# Designing an antibody Fv against a PadR-like transcriptional regulator

The target is a bacterial PadR-like transcriptional regulator. Its site spans helices, strands and loops, and mixes hydrophobic side chains with charged ones.

Target sequence: MTTARKDTDFLNGVPELLLLRLLARQPMHGYDLVQGIRLTTGGVLAFGEGSVYPVLHRLEAEGLVAGTREAVGGRTRVVYRIRPLGRKRLAAATSRWEQVAAAVAAALNGGGHAEPELG

Starting Fv, heavy and light chains: VH: EVQLVQSGAEVKKPGSSVKVSCKASGGSSNLNNISWVRQAPGQGLEWMGVIYPNFGITNYAQKFQGRVTITADESTSTAYMELSSLRSEDTAVYYCARSFDILGDLDSWGQGTLVTVSS VL: NFMLTQPHSVSESPGKTVTISCTRSSGSIGDNDVQWYQQRPGSAPTTVIYENSNRPSGVPDRFSGSIDSSSNSASLTISGLKTEDEADYYCQSSDKTKFQLVFGGGTKLTVL

Co-folded model of the target and the binder:
Amino acid sequence: MTTARKDTDFLNGVPELLLLRLLARQPMHGYDLVQGIRLTTGGVLAFGEGSVYPVLHRLEAEGLVAGTREAVGGRTRVVYRIRPLGRKRLAAATSRWEQVAAAVAAALNGGGHAEPELG
Amino acid sequence: EVQLVQSGAEVKKPGSSVKVSCKASGGSSNLNNISWVRQAPGQGLEWMGVIYPNFGITNYAQKFQGRVTITADESTSTAYMELSSLRSEDTAVYYCARSFDILGDLDSWGQGTLVTVSS
Amino acid sequence: NFMLTQPHSVSESPGKTVTISCTRSSGSIGDNDVQWYQQRPGSAPTTVIYENSNRPSGVPDRFSGSIDSSSNSASLTISGLKTEDEADYYCQSSDKTKFQLVFGGGTKLTVL
């Protein structure tokens, strides 16, 4: 039985979505992917290396991304690149997220259920 | 490996603006993250701001907010820093410096551009 | 942002060891990586330590970096001092919330 923090369970699909989105823009090494999530979400979403790297390794095992060891700036790093199957997954996951986010926003903004309006 | 070449020295009058360019060549195909750091004569290094071109985000030190504009042109691998409303205390050597990692060390520095503000 | 405080100057004889401190004013020194830069007169700075203790290729192993949580500081240690080590040294950290860099005030090292 895997014991995970409640925050991690609630957001399980979000790290994958954001990692694929960042890698669709350009190849990146893992540290930049960790920081890029914080940077692009204005700090609202932050996942540590312990959360991000297992997701990257899973995406690599599924053939969605590829990691290669590269020497950059006199330092060796694993640089991740999105693969065609990963772009497909990203497109599908983005569409599903947009649909869910719109549905939740409608519900929270009183889509026909606001009691003061009804009564 | 990566070389940053800056535009030449400038002499400016108080109240005017200066725009310094920083062209990257060699190394990876991407511009990466570019900081601008200045150094007044006999003084220390003063960070002015950064652009993260992959994310379209800039951050400026509070002291320069409203006077500095940092931009990048990925197609020419060139970053720019424009400082407006120049005063004599803006006389300094202006460096561009690259970090491959978000918030990483500045691993490549331009040669510096002397901007002299005098009447 | 927090401040990084360095001594204004340090001096030591060739062959000896010097340590340059870098004290963080608020928050923990361990929250963000510390870099060290060497700047010789008339030249742009170059990295001698990154990520607290790592040396870039080409930097001699007599340069070492460390952090100390009890004093909330980072240190650059240069052993076997050479006259060519005479330079200004800057520590640098970052504000991960604002994604901004913070430099120390700099230390002039004189090798006598």
């Amino acid at each position: 039985m895997t014991t995970a923090r409640k925050d991690t369970d609630f957001l399980n699909g979000v790290p994958e979505l954001l990692l694929l989105r960042l890698l669709a823009r350009q190849p990146m090494h893992g540290y930049d992917l960790v920081q890029g999530i914080r940077l692009t979400t204005g700090g609202v979403l932050a996942f540590g290396e312990g959360s991000v790297y297992p997701v990257l390794h899973r995406l690599e095992a599924e053939g969605l991304v590829a990691g290669t060891r590269e020497a950059v700036g006199g330092r060796t790093r694993v640089v991740y690149r999105i693969r065609p199957l990963g772009r497909k997954r990203l497109a599908a996951a983005t569409s599903r997220w947009e649909q869910v986010a719109a549905a939740v926003a409608a519900a929270l903004n009183g889509g026909g259920h606001a009691e003061p309006e009804l009564g | 490996e990566v070389q940053l070449v800056q535009s030449g020295a400038e002499v400016k009058k108080p109240g005017s603006s200066v725009k310094v360019s920083c062209k990257a060549s060699g190394g990876s195909s991407n511009l990466n993250n570019i900081s601008w750091v200045r150094q007044a004569p006999g003084q220390g290094l003063e960070w002015m701001g950064v652009i993260y071109p992959n994310f379209g985000i800039t951050n400026y030190a509070q002291k320069f907010q409203g006077r500095v504009t940092i931009t990048a042109d990925e197609s020419t691998s060139t970053a720019y820093m424009e400082l407006s409303s120049l005063r004599s205390e803006d006389t300094a050597v202006y460096y561009c410096a690259r970090s491959f990692d978000i918030l990483g060390d500045l691993d490549s520095w331009g040669q510096g551009t002397l901007v002299t503000v005098s009447s | 942002n927090f401040m990084l405080t360095q001594p204004h100057s340090v001096s030591e004889s060739p062959g000896k060891t010097v340590t340059i401190s870098c004290t963080r004013s608020s928050g923990s020194i361990g929250d963000n990586d510390v870099q060290w830069y060497q700047q010789r007169p008339g030249s742009a700075p170059t990295t001698v330590i990154y990520e607290n203790s790592n040396r870039p290729s080409g930097v001699p192993d007599r340069f070492s970096g460390s952090i100390d949580s009890s004093s909330n500081s980072a240190s650059l240690t240069i052993s076997g001092l050479k006259t060519e080590d005479e330079a200004d040294y800057y520590c640098q950290s970052s504000d991960k919330t604002k994604f901004q860099l913070v430099f120390g005030g700099g230390t002039k090292l004189t090798v006598l």

All structures and binding outcomes here are computed, not measured. Numbering runs sequentially along each chain and follows no antibody scheme. Each step mutates the working design, meaning the best one so far.

1. What does light p.Lys96Thr do in CDR-L3, where the lysine's backbone hydrogen-bonds to target Arg38? Result: The calculation has no preference, and the working design stays. Threonine keeps the hydrogen bond, probably because a backbone contact asks little of the side chain.

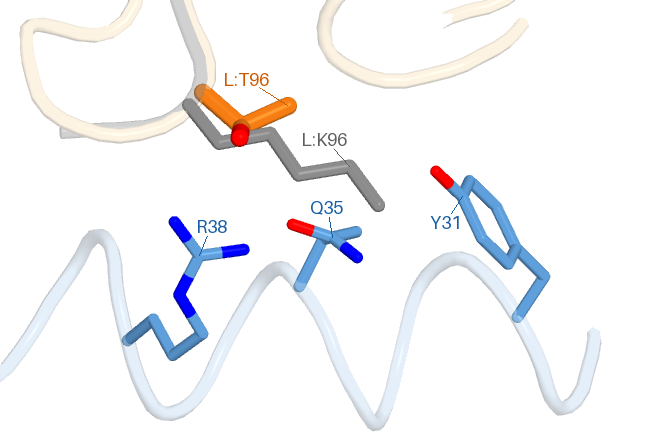
Light p.Lys96Thr beside target Tyr31, Gln35 and Arg38, with the old side chain gray, the new one orange and target residues blue. Only one of the repeated predictions is pictured each time, with dashes for its possible hydrogen bonds; the discussion ignores those that don't recur across predictions.

2. How do heavy p.Phe55Thr and p.Ile102Lys fare with light p.Tyr50Trp and p.Phe99His? Heavy Phe55, in CDR-H2, lies against target Leu22, Met28, Gly36, Leu39 and Thr40. Heavy Ile102, in CDR-H3, touches target Asp32 and Gln35, and its backbone hydrogen-bonds to that aspartate. Light Tyr50 meets target Arg75, and light Phe99 meets target Arg38 and Leu39. Result: The set is strongly disfavored and dropped. No reliable complex is predicted. Losing a ring from a largely hydrophobic patch is one plausible cause, but no mutation is isolated.

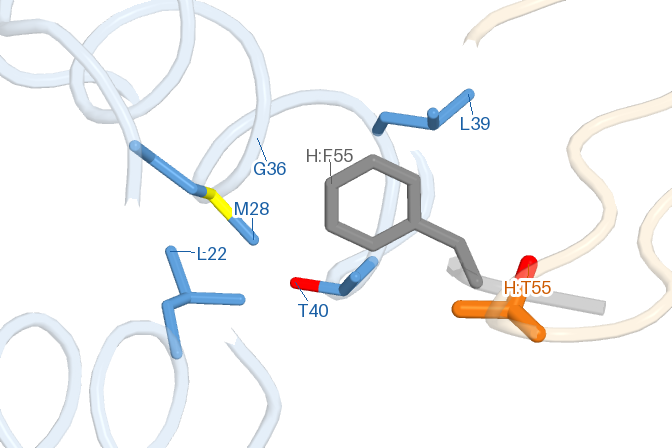
Heavy p.Phe55Thr, with the variant overlaid on the earlier pose, beside target Leu22, Met28, Gly36, Leu39 and Thr40.

3. What follows from light p.Tyr50Phe, which takes the hydroxyl off the framework ring touching target Arg75? Result: It is neither favored nor disfavored, so tyrosine stays. Phenylalanine makes no consistent target contact, suggesting that this ring contributes little in the present design.

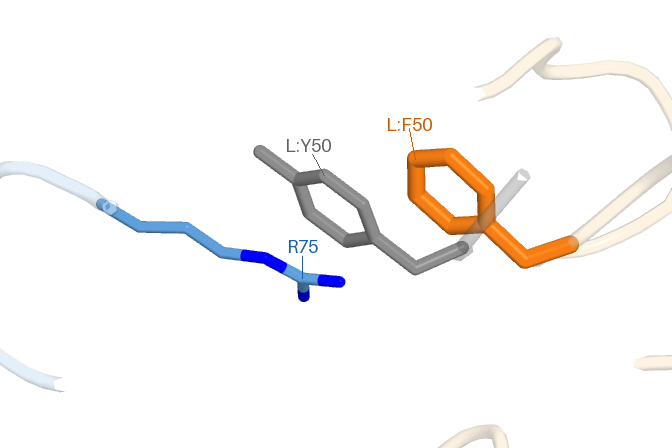
Light p.Tyr50Phe beside target Arg75.

4. What happens with heavy p.Tyr52Phe, p.Ile57Thr, p.Phe100Leu and p.Leu103Met? Heavy Tyr52 and Ile57 rest on target Leu39, heavy Phe100 touches target His29 and Val72, and heavy Leu103 has no regular target partner. Result: The calculation rates the designs alike, and nothing is kept. Heavy Phe52 retains target Leu39, which heavy Thr57 only grazes. Heavy Leu100 keeps target Val72 alone, and heavy Met103 remains unengaged. These positions seem to tolerate somewhat lighter packing.

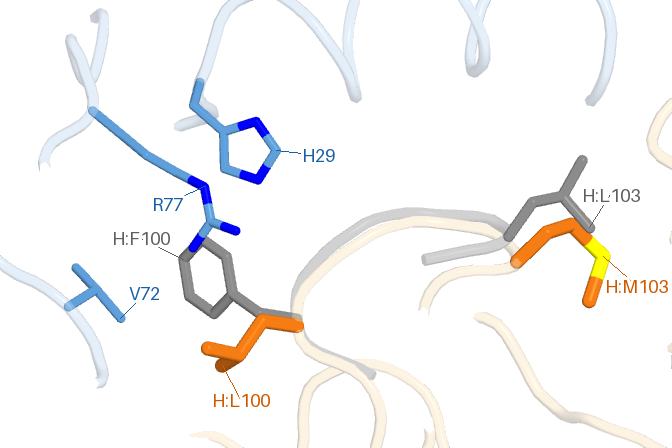
Heavy p.Phe100Leu and p.Leu103Met with target His29, Val72 and Arg77.

5. How does light p.Ser57His fare in CDR-L2, where serine just brushes target Gly74? Result: The prediction is essentially unchanged, and serine remains. Histidine finds no lasting contact, as might be expected at the rim of an interface.

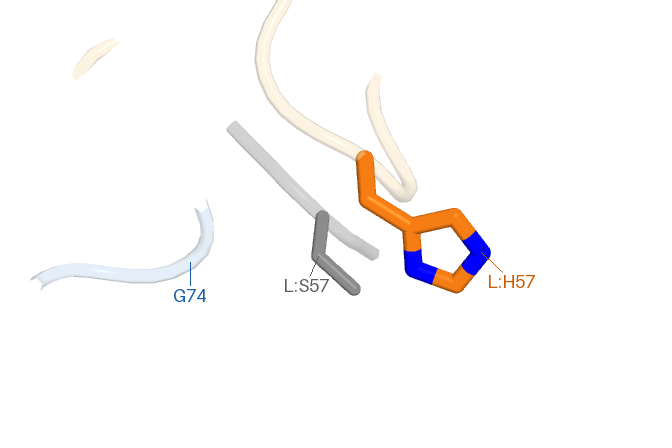
Light p.Ser57His near target Gly74.

6. What does light p.Lys96Asn do at the residue whose backbone bonds to target Arg38? Result: Neither version is favored, so lysine stays. The bond survives with asparagine as with threonine, suggesting that lysine's length and charge are dispensable.

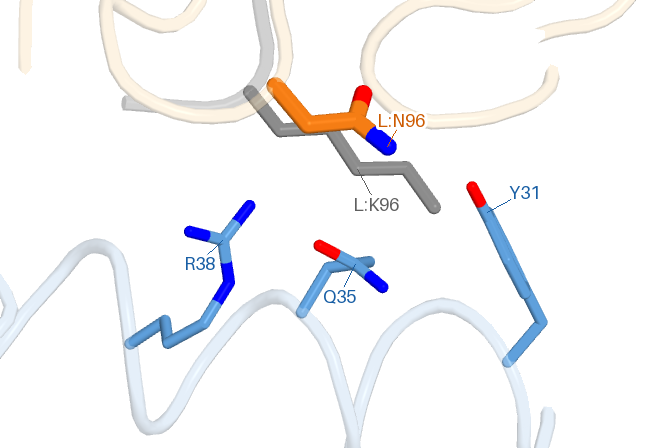
Light p.Lys96Asn beside target Tyr31, Gln35 and Arg38.

7. What comes of heavy p.Tyr52Met, p.Phe100Asp and p.Ile102Phe with light p.Lys96Asp? In order, the old residues contact target Leu39; His29 and Val72; Asp32 and Gln35; and Arg38. Result: The calculation strongly disfavors the combination, which is discarded. The binder cannot be placed with confidence, so contacts offer no explanation. A ring at heavy 102 might crowd the helix, or added negative charge might repel target Asp32.

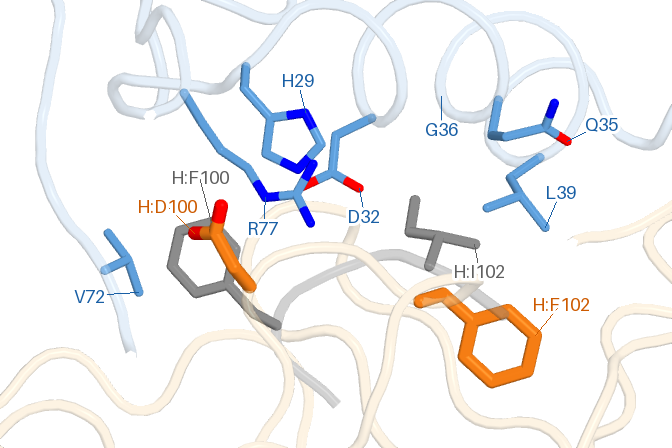
Heavy p.Phe100Asp and p.Ile102Phe with target His29, Asp32, Gln35, Gly36, Leu39, Val72 and Arg77.

8. What about light p.Ser57Val, which puts a branched hydrophobic residue where serine skims target Gly74? Result: It comes out about even and is not adopted. Valine, like histidine, has no persistent contact, so this side chain probably matters little.

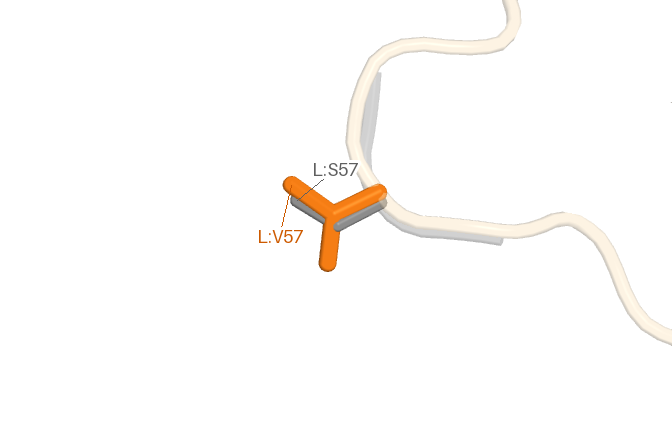
Light p.Ser57Val, with the old binder overlaid on the new pose and no target residue near enough to draw.

9. How do heavy p.Phe55Arg, p.Arg98Gln and p.Phe100Val fare with light p.Phe99Leu? Heavy Phe55 covers the patch around target Leu22 and Met28, heavy Arg98 has no stable target contact, and heavy Phe100 meets target His29 and Val72. Light Phe99 touches target Arg38 and Leu39. Result: This variant is disfavored by a wide margin, and the working design stands. No dependable pose emerges. Burying arginine's charge in a hydrophobic patch could be costly, though the other mutations may contribute.

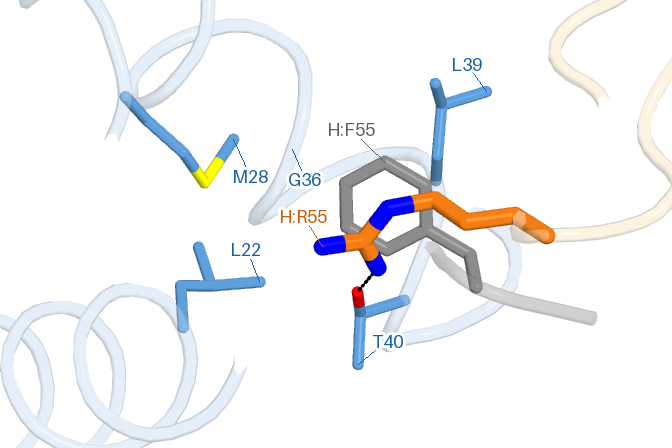
Heavy p.Phe55Arg with target Leu22, Met28, Gly36, Leu39 and Thr40.

10. What follows from heavy p.Phe55Ser and p.Phe100Gly with light p.Ser57Pro and p.Phe99Pro? The heavy rings cover the target's Leu22 patch and its His29 and Val72, respectively. Light Ser57 grazes target Gly74, and light Phe99 meets target Arg38 and Leu39. Result: Strongly disfavored, the set is left behind. Its placement is uncertain. Small residues give up packing surface, and glycine and proline can reshape loops. Steps 2, 9 and 10 all replace both heavy Phe55 and light Phe99, so they cannot separate those losses.

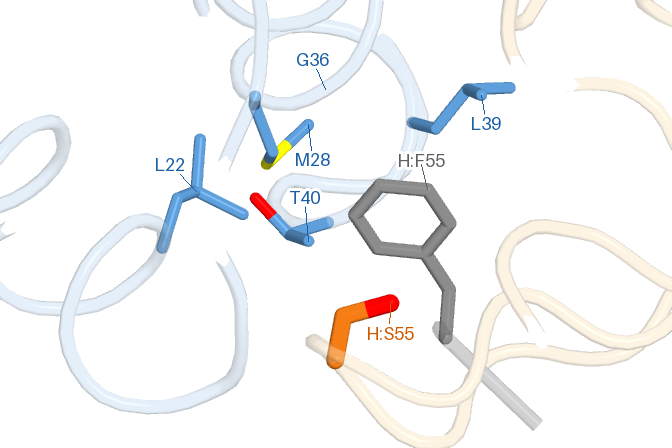
Heavy p.Phe55Ser with target Leu22, Met28, Gly36, Leu39 and Thr40.

11. What does heavy p.Phe100Glu do alone, replacing the ring on target His29 and Val72 with an acid? Result: The calculation is indifferent, and phenylalanine stays. Glutamate only brushes target Asp32 and Val72. The ring therefore looks dispensable, and its loss alone is unlikely to explain steps 7, 9 and 10.

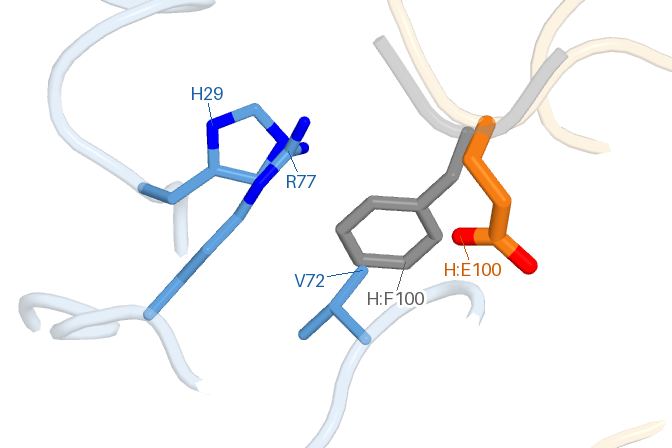
Heavy p.Phe100Glu beside target His29, Val72 and Arg77.

12. What happens when heavy p.Phe100Glu joins heavy p.Asn30Asp and light p.Ser57Asn and p.Phe99Val? Heavy Phe100 touches target His29 and Val72, while heavy Asn30 has no regular target partner. Light Ser57 skims target Gly74, and light Phe99 contacts target Arg38 and Leu39. Result: No preference emerges, and none is carried forward. Heavy Glu100 grazes target Asp32, Val72 and Arg77, heavy Asp30 stays unengaged, and light Asn57 still skims target Gly74. Light Val99 keeps only target Arg38. Elsewhere, heavy Phe55 trades target Gly36 and Leu39 for Arg25, while heavy Asp101 and Ile102 gain packing on target Asp32 and Leu39, respectively. Light Phe99 appears replaceable here, which points toward heavy Phe55 as the more sensitive ring.

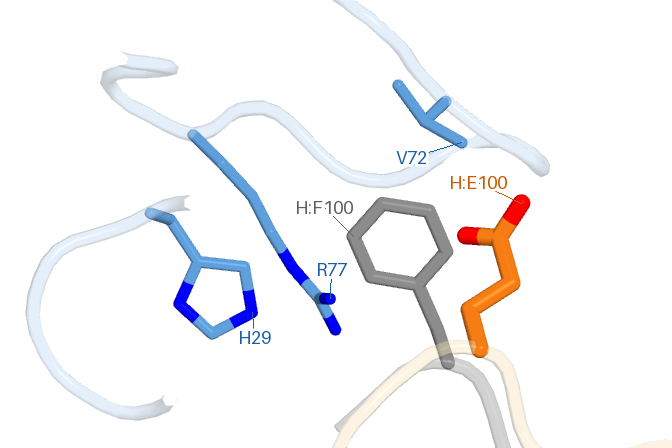
Heavy p.Phe100Glu with target His29, Val72 and Arg77.

13. How do heavy p.Asn30Ser, p.Asp101Ser and p.Asp107Glu fare with light p.Tyr50Phe? Heavy Asp101 hydrogen-bonds to target His29, touches it and target Tyr31, and forms a salt bridge with target Arg77, while lying near the like-charged target Asp32. Heavy Asn30 is unengaged, heavy Asp107 brushes target Arg75, and light Tyr50 rests against that arginine. Result: The calculation favors the set, which becomes the working design. Heavy Ser101 keeps the bond to target His29 but loses the salt bridge. Heavy Glu107 reaches target Gly73, light Phe50 touches target Arg75, and heavy Ser30 stays free. Heavy Ile102 gains target Leu39, while heavy Phe55 loses target Gly36. Relief of repulsion from target Asp32 may outweigh the lost bridge, but the credit cannot be assigned: only light p.Tyr50Phe has been tried alone, with no clear effect.

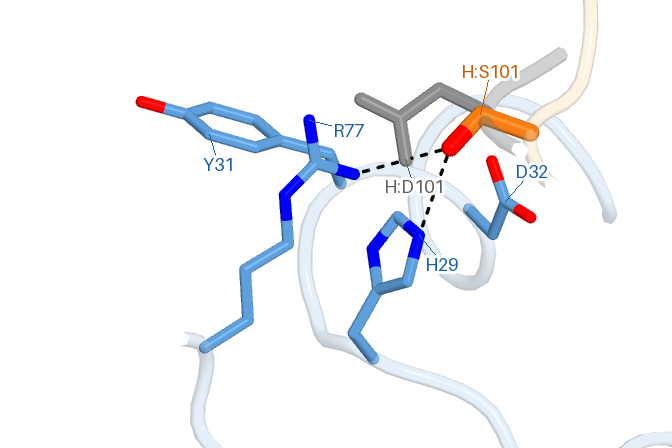
Heavy p.Asp101Ser among target His29, Tyr31, Asp32 and Arg77.

14. What does light p.Asp33Tyr do in CDR-L1, where aspartate has no consistent target contact? Result: It is favored and joins the working design. Tyrosine lies against target Tyr31. Light Pro56 also gains target Arg75, while heavy Phe55 loses target Leu39. The larger, aromatic side chain probably supplies packing that the short acid cannot.

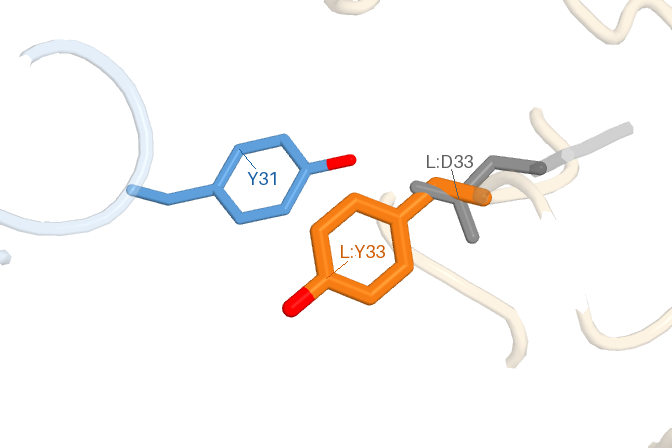
Light p.Asp33Tyr beside target Tyr31.

15. What comes of heavy p.Asn32Arg in CDR-H1, where asparagine lacks a regular target partner? Result: Arginine is favored by the calculation and kept. It lies along target Gln26, hydrogen-bonds to the backbone of target Pro27 and forms a salt bridge with target Asp32. Heavy Phe100 gains target Val79, and heavy Ser101 exchanges its hydrogen bond for packing against target His29 and Asp32. Heavy Ile102 stops packing against that aspartate but keeps its backbone bond. Arginine's reach and positive charge likely suit this acidic spot.

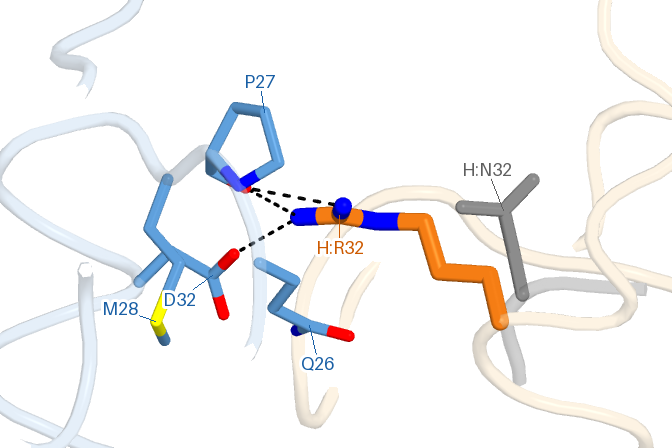
Heavy p.Asn32Arg with target Gln26, Pro27, Met28 and Asp32.

The design from step 15 is the best overall and is strongly favored over the start. It carries heavy p.Asn30Ser, p.Asn32Arg, p.Asp101Ser and p.Asp107Glu with light p.Asp33Tyr and p.Tyr50Phe, and its interface is predicted with confidence.

Final sequences: VH: EVQLVQSGAEVKKPGSSVKVSCKASGGSSSLRNISWVRQAPGQGLEWMGVIYPNFGITNYAQKFQGRVTITADESTSTAYMELSSLRSEDTAVYYCARSFSILGDLESWGQGTLVTVSS VL: NFMLTQPHSVSESPGKTVTISCTRSSGSIGDNYVQWYQQRPGSAPTTVIFENSNRPSGVPDRFSGSIDSSSNSASLTISGLKTEDEADYYCQSSDKTKFQLVFGGGTKLTVL

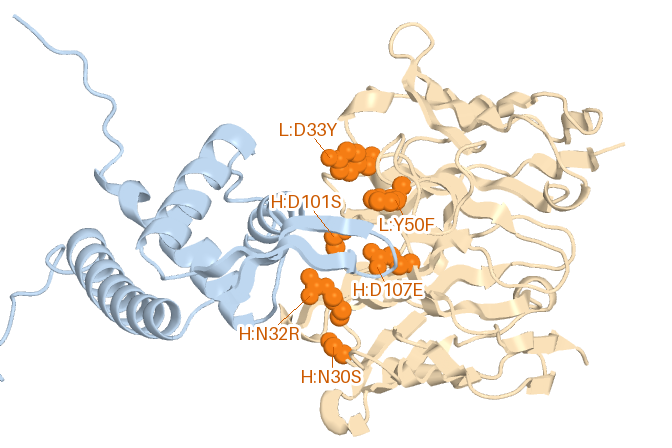
The whole final complex, with the target pale blue, the binder pale orange and side chains that differ from the start as orange spheres.

For this target, the predictions favor hydrophobic cover over the helical face. Heavy Phe55 sits against target Leu22, Met28 and Thr40, while heavy Tyr52, Ile57 and Ile102 and light Phe99 surround target Leu39. Near target Asp32, they favor a long positive side chain at heavy 32 and, less certainly, a small neutral one at heavy 101. They also favor an aromatic ring at light 33 against target Tyr31. Heavy Asp105 pairs with target Arg75 and heavy Asn54 hydrogen-bonds to target Gln26, though neither is tested by mutation.

Light 57, light 96 and heavy 100 accept several side chains without predicted gain. The changes to avoid are small polar or charged residues at heavy 55, lysine or phenylalanine at heavy 102, and probably an acid at heavy 101, although each of these cautions rests on mutations made in groups.